User: The target is Photosystem II extrinsic protein V from Emiliania huxleyi.

Target sequence: LELDEDTRTVTLDGKGNTVVLSVEQIKRGKRLFNNACAICHVGGLTKTNPNVGLDVEALSLATPPRDNVSSLVSYLKDPMTYDGADSIAELHPSIKSADIFPKMRSLTDEDLFAISGHILVQPKVVNEKWGGGKIYY

Starting binder: MKIKLGKFEISEGPSFLDILLDGKLISEIYYSKDPEIILEKLERRKKRLEKRPDLSSSEIAKIIGFEAAFFLRKLLQ

Modelled complex:
């Protein structure tokens, strides 16, 4: 298992900035993802809707694009439909809907950053095994 | 359930409708049981689609039509 600096470098925002995640941030993100997200998103899929997985392509084609830390953190605070048209906080775990989804109550901004980091690092480590629900029809 | 209609692909689940055009997901809407909210959603979504330079008026009309039909099917269940 190799987590060199290139692997730990992810896109920060929609402006082309990057950030280097620490190994501890990546480990924290994995743990939190498995606890709060994996019931639906194990392996980067979305069990309830395969059209909107967590693979790089699905993230990049969302409106706004979600293939960066800032957008993923924003999504975890107030999730939107893939086309950006409607909030789905009543249906998807988030900070905004933590009263319905109690596992979200304890997550800090640092936790959301770490979860987002895990999502962006996974395709660099396990490649096509992360998401890609359209690949094999 | 998926249906292909020309350049469109309509992917419907229990509570959502995804519409793809030329393989790209361009619309995703979730069911609401309140008829007033449904009409508000469709009007807001039409205005949003009209701002996209890559969509024709005919394509927008079809997208909104698919969304409206989805809500009608759910209301009649």
């Amino acid at each position: 298992l190799e987590l060199d600096e290139d692997t730990r470098t992810v896109t920060l925002d929609g402006k082309g900035n990057t950030v280097v995640l620490s190994v501890e941030q990546i480990k924290r993100g994995k743990r939190l993802f498995n606890n709060a997200c994996a019931i639906c998103h194990v392996g980067g899929l979305t069990k309830t809707n395969p059209n909107v997985g967590l693979d790089v392509e699905a993230l990049s084609l969302a409106t706004p694009p979600r293939d960066n830390v800032s957008s993923l953190v924003s999504y975890l605070k107030d999730p939107m439909t893939y086309d950006g048209a409607d909030s789905i906080a009543e249906l998807h775990p988030s900070i905004k809907s933590a009263d319905i989804f109690p596992k979200m109550r304890s997550l800090t901004d640092e936790d959301l950053f770490a979860i987002s980091g895990h999502i962006l690092v996974q395709p660099k480590v396990v490649n096509e095994k992360w998401g890609g629900g359209k690949i094999y029809y | 359930m998926k249906i292909k209609l020309g350049k469109f692909e309509i992917s419907e689940g229990p509570s959502f409708l995804d519409i793809l055009l030329d393989g790209k997901l361009i619309s995703e809407i979730y069911y609401s049981k309140d008829p007033e909210i449904i009409l508000e959603k469709l009007e807001r979504r039409k205005k949003r689609l009209e701002k996209r330079p890559d969509l024709s008026s005919s394509e927008i009309a079809k997208i909104i039509g698919f969304e409206a039909a989805f809500f009608l099917r759910k209301l009649l269940q």

Advisor: Every structure and outcome here is a computed prediction, with no lab measurement behind it.

User: What is the expected affinity change for a candidate with E to L at position 28, Y to T at position 30 and R to N at position 44?

Advisor: A predicted decrease, so the starting binder remains the baseline. Its strand residue E28 hydrogen-bonds to target N49 and the backbone of target Y82, its Y30 rests against target T81, I88 and L91, and its helix residue R44 forms a salt bridge with target D86. With all three replaced, the binder cannot be placed reliably, and no single substitution can be blamed.

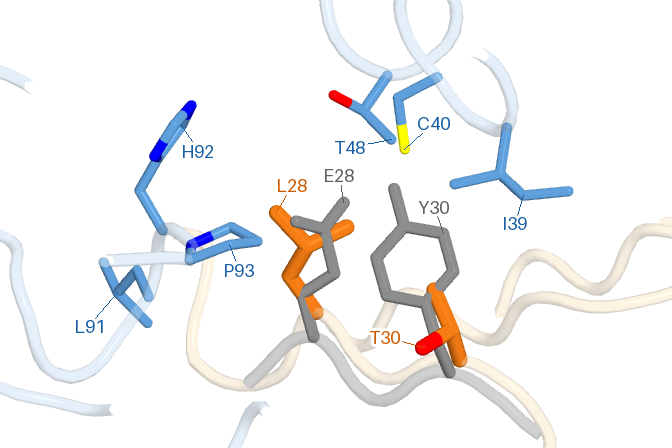
E to L at position 28 and Y to T at position 30, with the old binder overlaid on the new pose, old side chains gray, new ones orange and target residues including T48, L91 and H92 blue. Throughout, dashed lines are the polar contacts of just the one model drawn; the text goes by what most predictions agree on, which may be fewer bonds.

User: Would S to L at position 27 likely compromise the binder's hold?

Advisor: Yes, the predicted hold loosens, and the baseline stands. Binder S27, on the same strand as E28, only grazes target D83. With leucine there is no dependable pose, perhaps because the extra bulk fits poorly among its present neighbors.

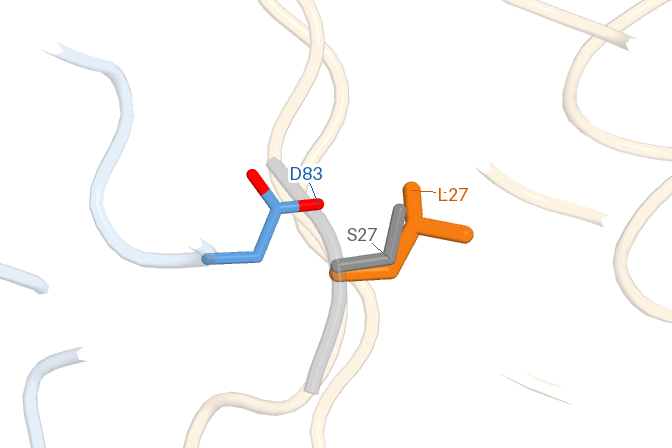
S to L at position 27, beside target D83.

User: Does a candidate with S to A at position 27 and K to P at position 33 retain, exceed or fall short of baseline binding?

Advisor: It is predicted to retain it, and neither substitution is kept. Alanine, small like serine, still just brushes target D83, while binder position 33 lies in a loop without lasting target contact. Elsewhere, gains and losses may cancel: for example, binder K24 meets target L61, but binder R44 loses its salt bridge.

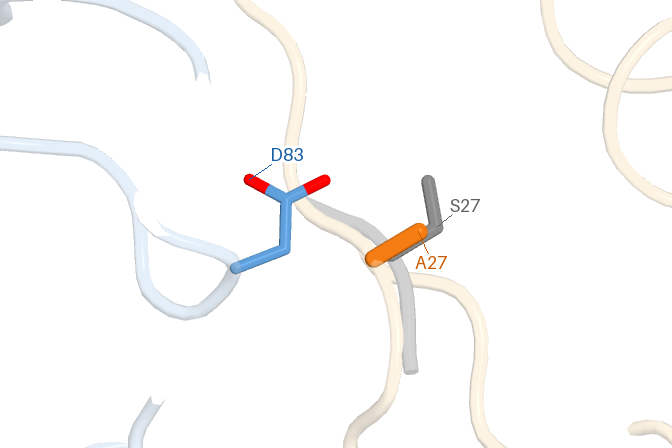
S to A at position 27, beside target D83.

User: With D to N at position 18, would you call the binder stronger or weaker?

Advisor: Much weaker, by prediction, so the baseline keeps aspartate. From its strand, binder D18 hydrogen-bonds to target N49 and N51. Asparagine is similar in size but uncharged, and swaps an acceptor oxygen for a donor group. That may unsettle these bonds in this particular sequence, though the pose is too uncertain to tell.

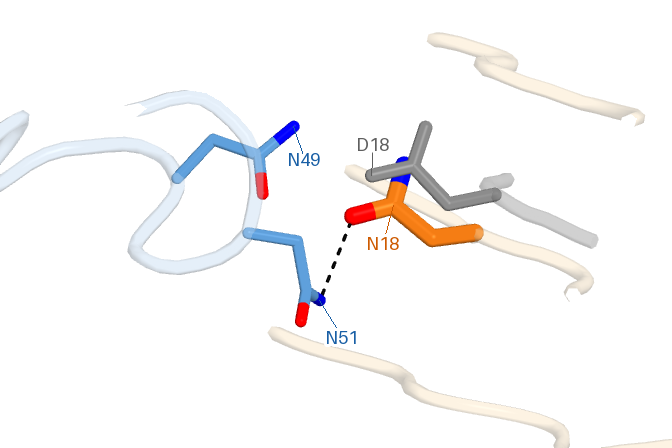
D to N at position 18, with target N49 and N51.

User: Weaker or stronger: the binder with R to W at position 44?

Advisor: Far weaker in the prediction, and it is dropped. Binder R44 pairs its positive charge with target D86, whereas the tryptophan candidate finds no convincing placement. A bulky neutral ring is probably a poor partner for this acidic loop.

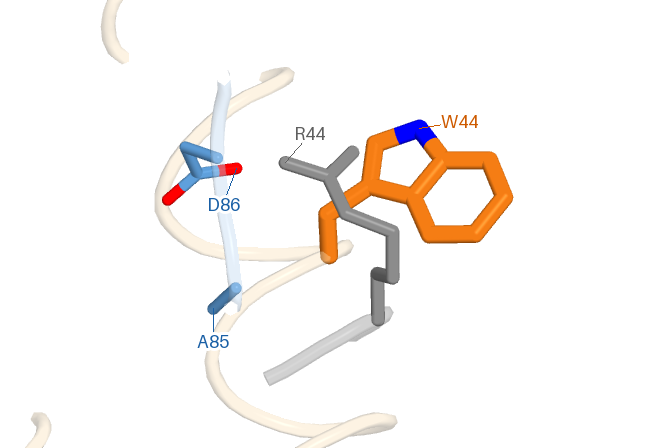
R to W at position 44, with target A85 and D86.

User: Should L to V at position 25 be considered a downgrade?

Advisor: No, it is a predicted upgrade and becomes the baseline. Both side chains lie against target Y82, but now binder L20, K24 and K41 also meet target N51, L61 and D86, respectively. Valine is shorter and well suited to strands, which may let the surfaces settle closer.

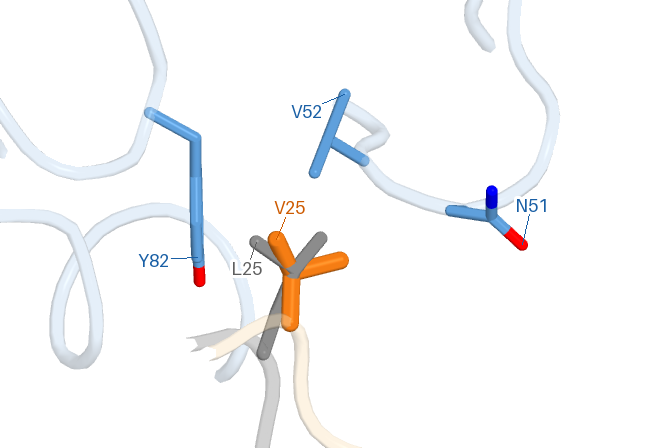
L to V at position 25, with target N51, V52 and Y82.

User: What affinity change is expected from D to S at position 18 with K to R at position 41?

Advisor: A large predicted decrease, so neither is adopted. On the binder's first helix, R41 adds salt bridges to target D86 and E90. However, binder S18 scarcely reaches target N49 and N51, and binder E28 loses its packing against target T81 and Y82. Serine may be too short to maintain the hydrogen bonds, although this pair does not isolate it.

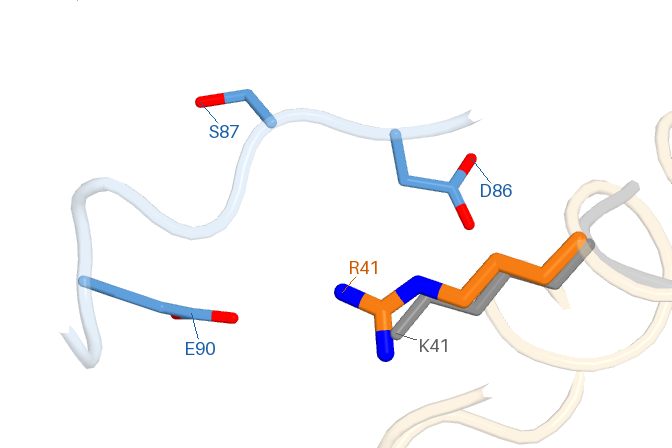
K to R at position 41, with target D86, S87 and E90.

User: Is K to H at position 41 likely to compromise the hold?

Advisor: Yes, severely, according to the prediction, and the baseline is unchanged. Binder K41 leans on target D86, while histidine leaves the pose unresolved. Being shorter and mostly neutral, it probably suits that acidic neighbor less than a long, positive side chain does.

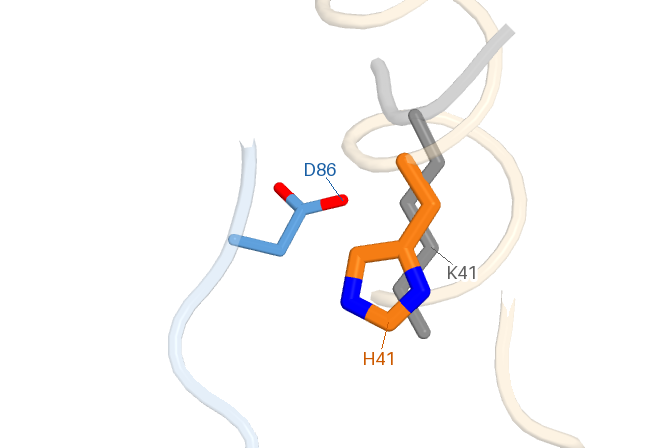
K to H at position 41, beside target D86.

User: Take D to N at position 18, R to L at position 48 and I to K at position 60. Does this candidate match, exceed or fall short of the baseline?

Advisor: Its computed binding falls short, so it is set aside. Binder N18 keeps the hydrogen bonds to target N49 and N51. Binder R48, on the first helix, bonds to the backbone of target D83 and touches target G84 and A85, whereas leucine simply rests on D83. Binder position 60 has no consistent contact either way. Packing lost by binder L20 and R45 may contribute, but the three effects cannot be separated.

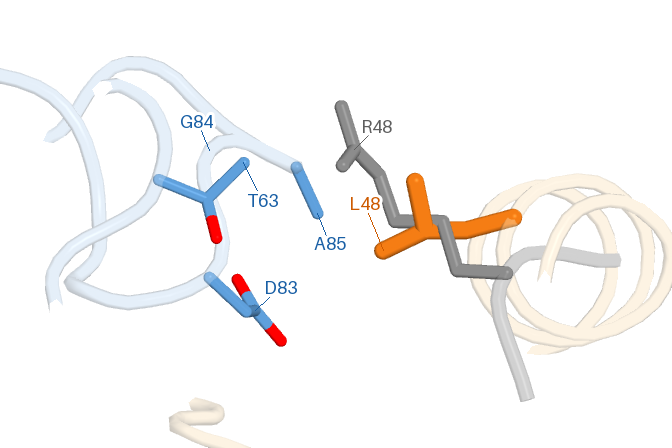
R to L at position 48, with target D83, G84 and A85.

User: Would S to N at position 15 make a stronger or weaker binder?

Advisor: Slightly stronger, as modelled, and it joins the baseline. Serine in this binder loop makes no regular contact, while the longer asparagine just reaches target L91. So faint a touch explains little.

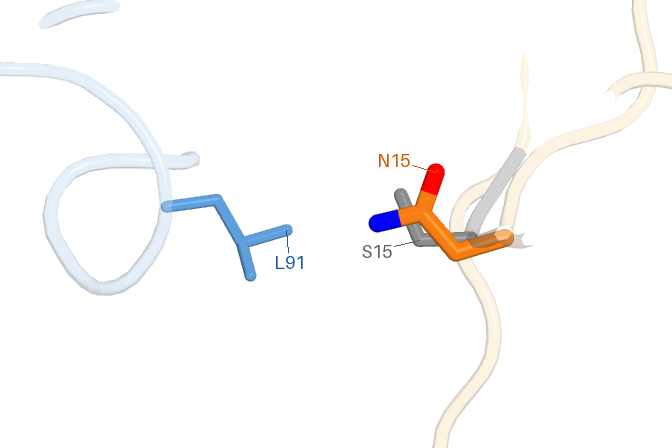
S to N at position 15, beside target L91.

User: Weaker or stronger: E to Y at position 28, R to N at position 44 and R to I at position 48?

Advisor: Predicted to be far weaker, so none carries forward. In the baseline, E28 hydrogen-bonds to target N49 and Y82, R44 pairs with target D86, and R48 bonds to the backbone of target D83. The candidate has no trustworthy pose, plausibly because so much polar pairing is disturbed at once.

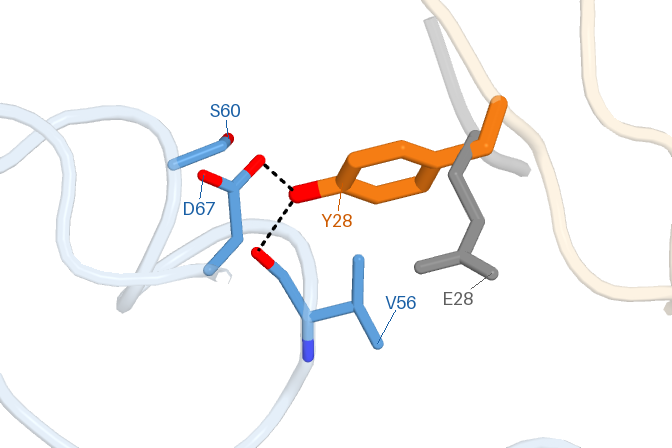
E to Y at position 28, with the old binder overlaid on the new pose and target V56, S60 and D67 drawn.

User: Is S to Q at position 27 with R to K at position 73 a downgrade?

Advisor: Yes, a predicted downgrade, and the baseline stays. Glutamine, like serine, only skims target D83, and position 73 on the binder's second helix has no stable target contact before or after. The contacts do not explain the loss.

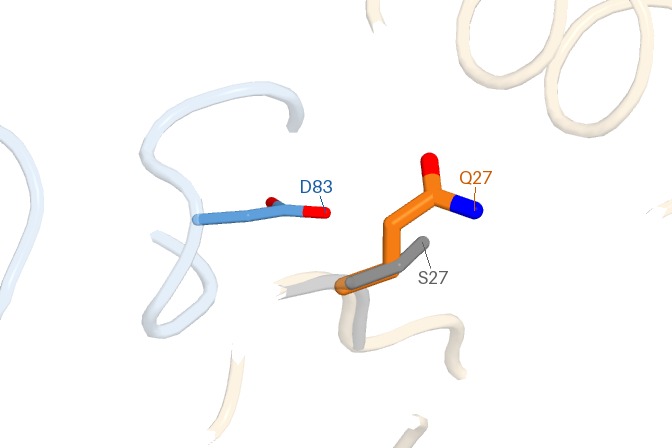
S to Q at position 27, beside target D83.

User: How is affinity expected to change with S to L at position 27 and R to L at position 48?

Advisor: A slight increase is predicted, and both enter the baseline. Binder position 48 gives up its hydrogen bond, but both leucines nestle against target D83, and binder R45 gains a hydrogen bond to target T81. Since L27 alone hurts the starting binder, its effect seems to depend on L48 or on the other substitutions now present.

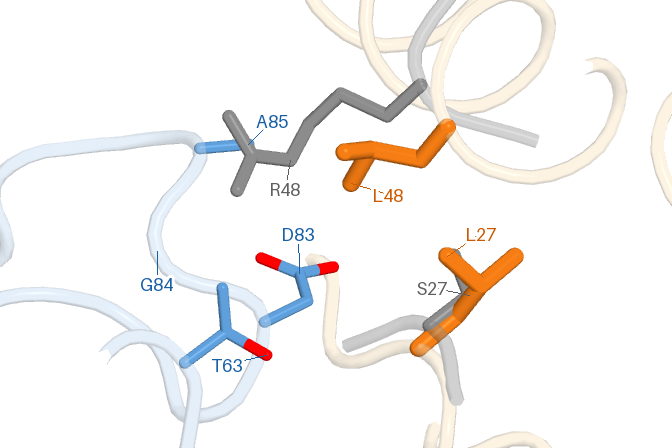
R to L at position 48 and S to L at position 27, with target D83, G84 and A85.

User: Would D to N at position 18, E to A at position 67 and F to I at position 70 compromise the hold?

Advisor: Unlikely; the predicted hold tightens, making this the baseline. Binder N18 hydrogen-bonds to target N49 and N51 just as aspartate does, and positions 67 and 70 on the binder's second helix make no persistent contact before or after. The contacts leave the gain unexplained. N18 also appears in two poorer candidates, so the surrounding sequence probably matters.

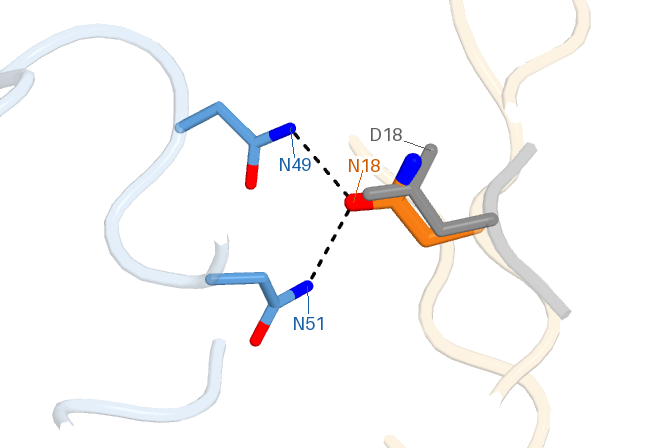
D to N at position 18, with target N49 and N51.

User: Does K to R at position 41 alone retain, exceed or fall short of baseline binding?

Advisor: It is expected to retain it, so lysine stays. Either residue now makes only glancing contact with target D86. This tolerance suggests that S18 is the trouble in the earlier pairing with R41, though the baselines differ.

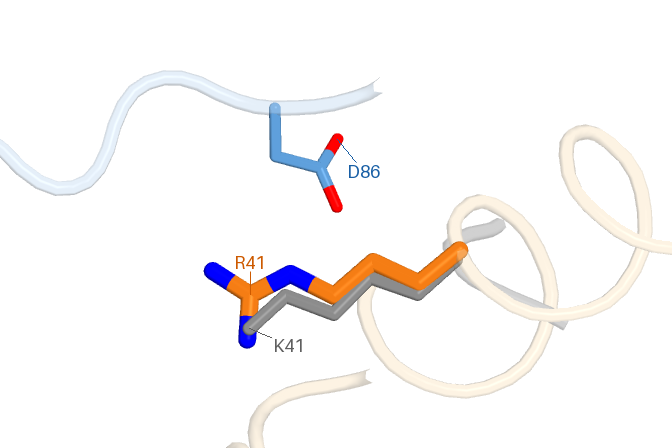
K to R at position 41, beside target D86.

User: Which design is best overall?

Advisor: The current baseline, whose predicted binding is far better than the starting binder's, with a confidently modelled interface. It carries N15, N18, V25, L27, L48, A67 and I70.

Final binder: MKIKLGKFEISEGPNFLNILLDGKVILEIYYSKDPEIILEKLERRKKLLEKRPDLSSSEIAKIIGFAAAIFLRKLLQ

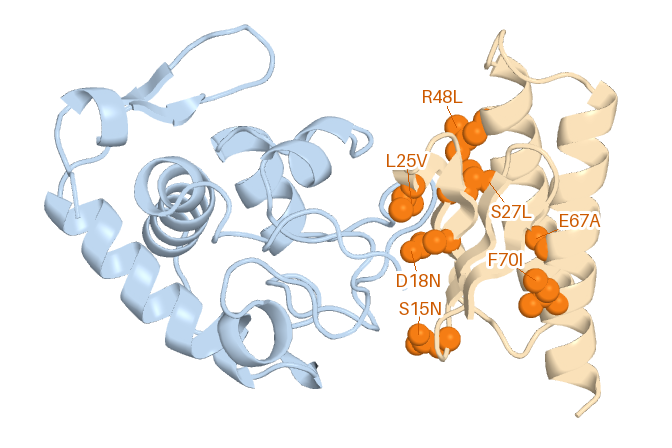
The whole final complex, with the target pale blue, the binder pale orange and side chains that differ from the start as orange spheres.

User: What does this target want from a binder?

Advisor: The predictions favor strands that offer hydrogen bonds to the target's loops: binder S11 to target N51, binder D18 or N18 to target N49 and N51, and binder E28 to target N49 and the backbone of Y82. Around these they favor nonpolar packing, with a compact binder V25 against target V52 and Y82. Binder F16 covers target N49, and binder Y30 covers target T81, I88 and L91, although binder positions 11, 16, 28 and 30 are never varied alone.

Opposite the acidic target residues D83 and D86, they favor positive charge on the binder's helix: R44, R45 and lysine or arginine at position 41. Paired leucines at binder positions 27 and 48 add a little.

They disfavor tryptophan at binder position 44, histidine at 41, probably serine at 18, and replacing E28 and R44 together with nearby contact residues. Binder N18, L27 and L48 are favored only in certain combinations, so avoid assuming that they help individually.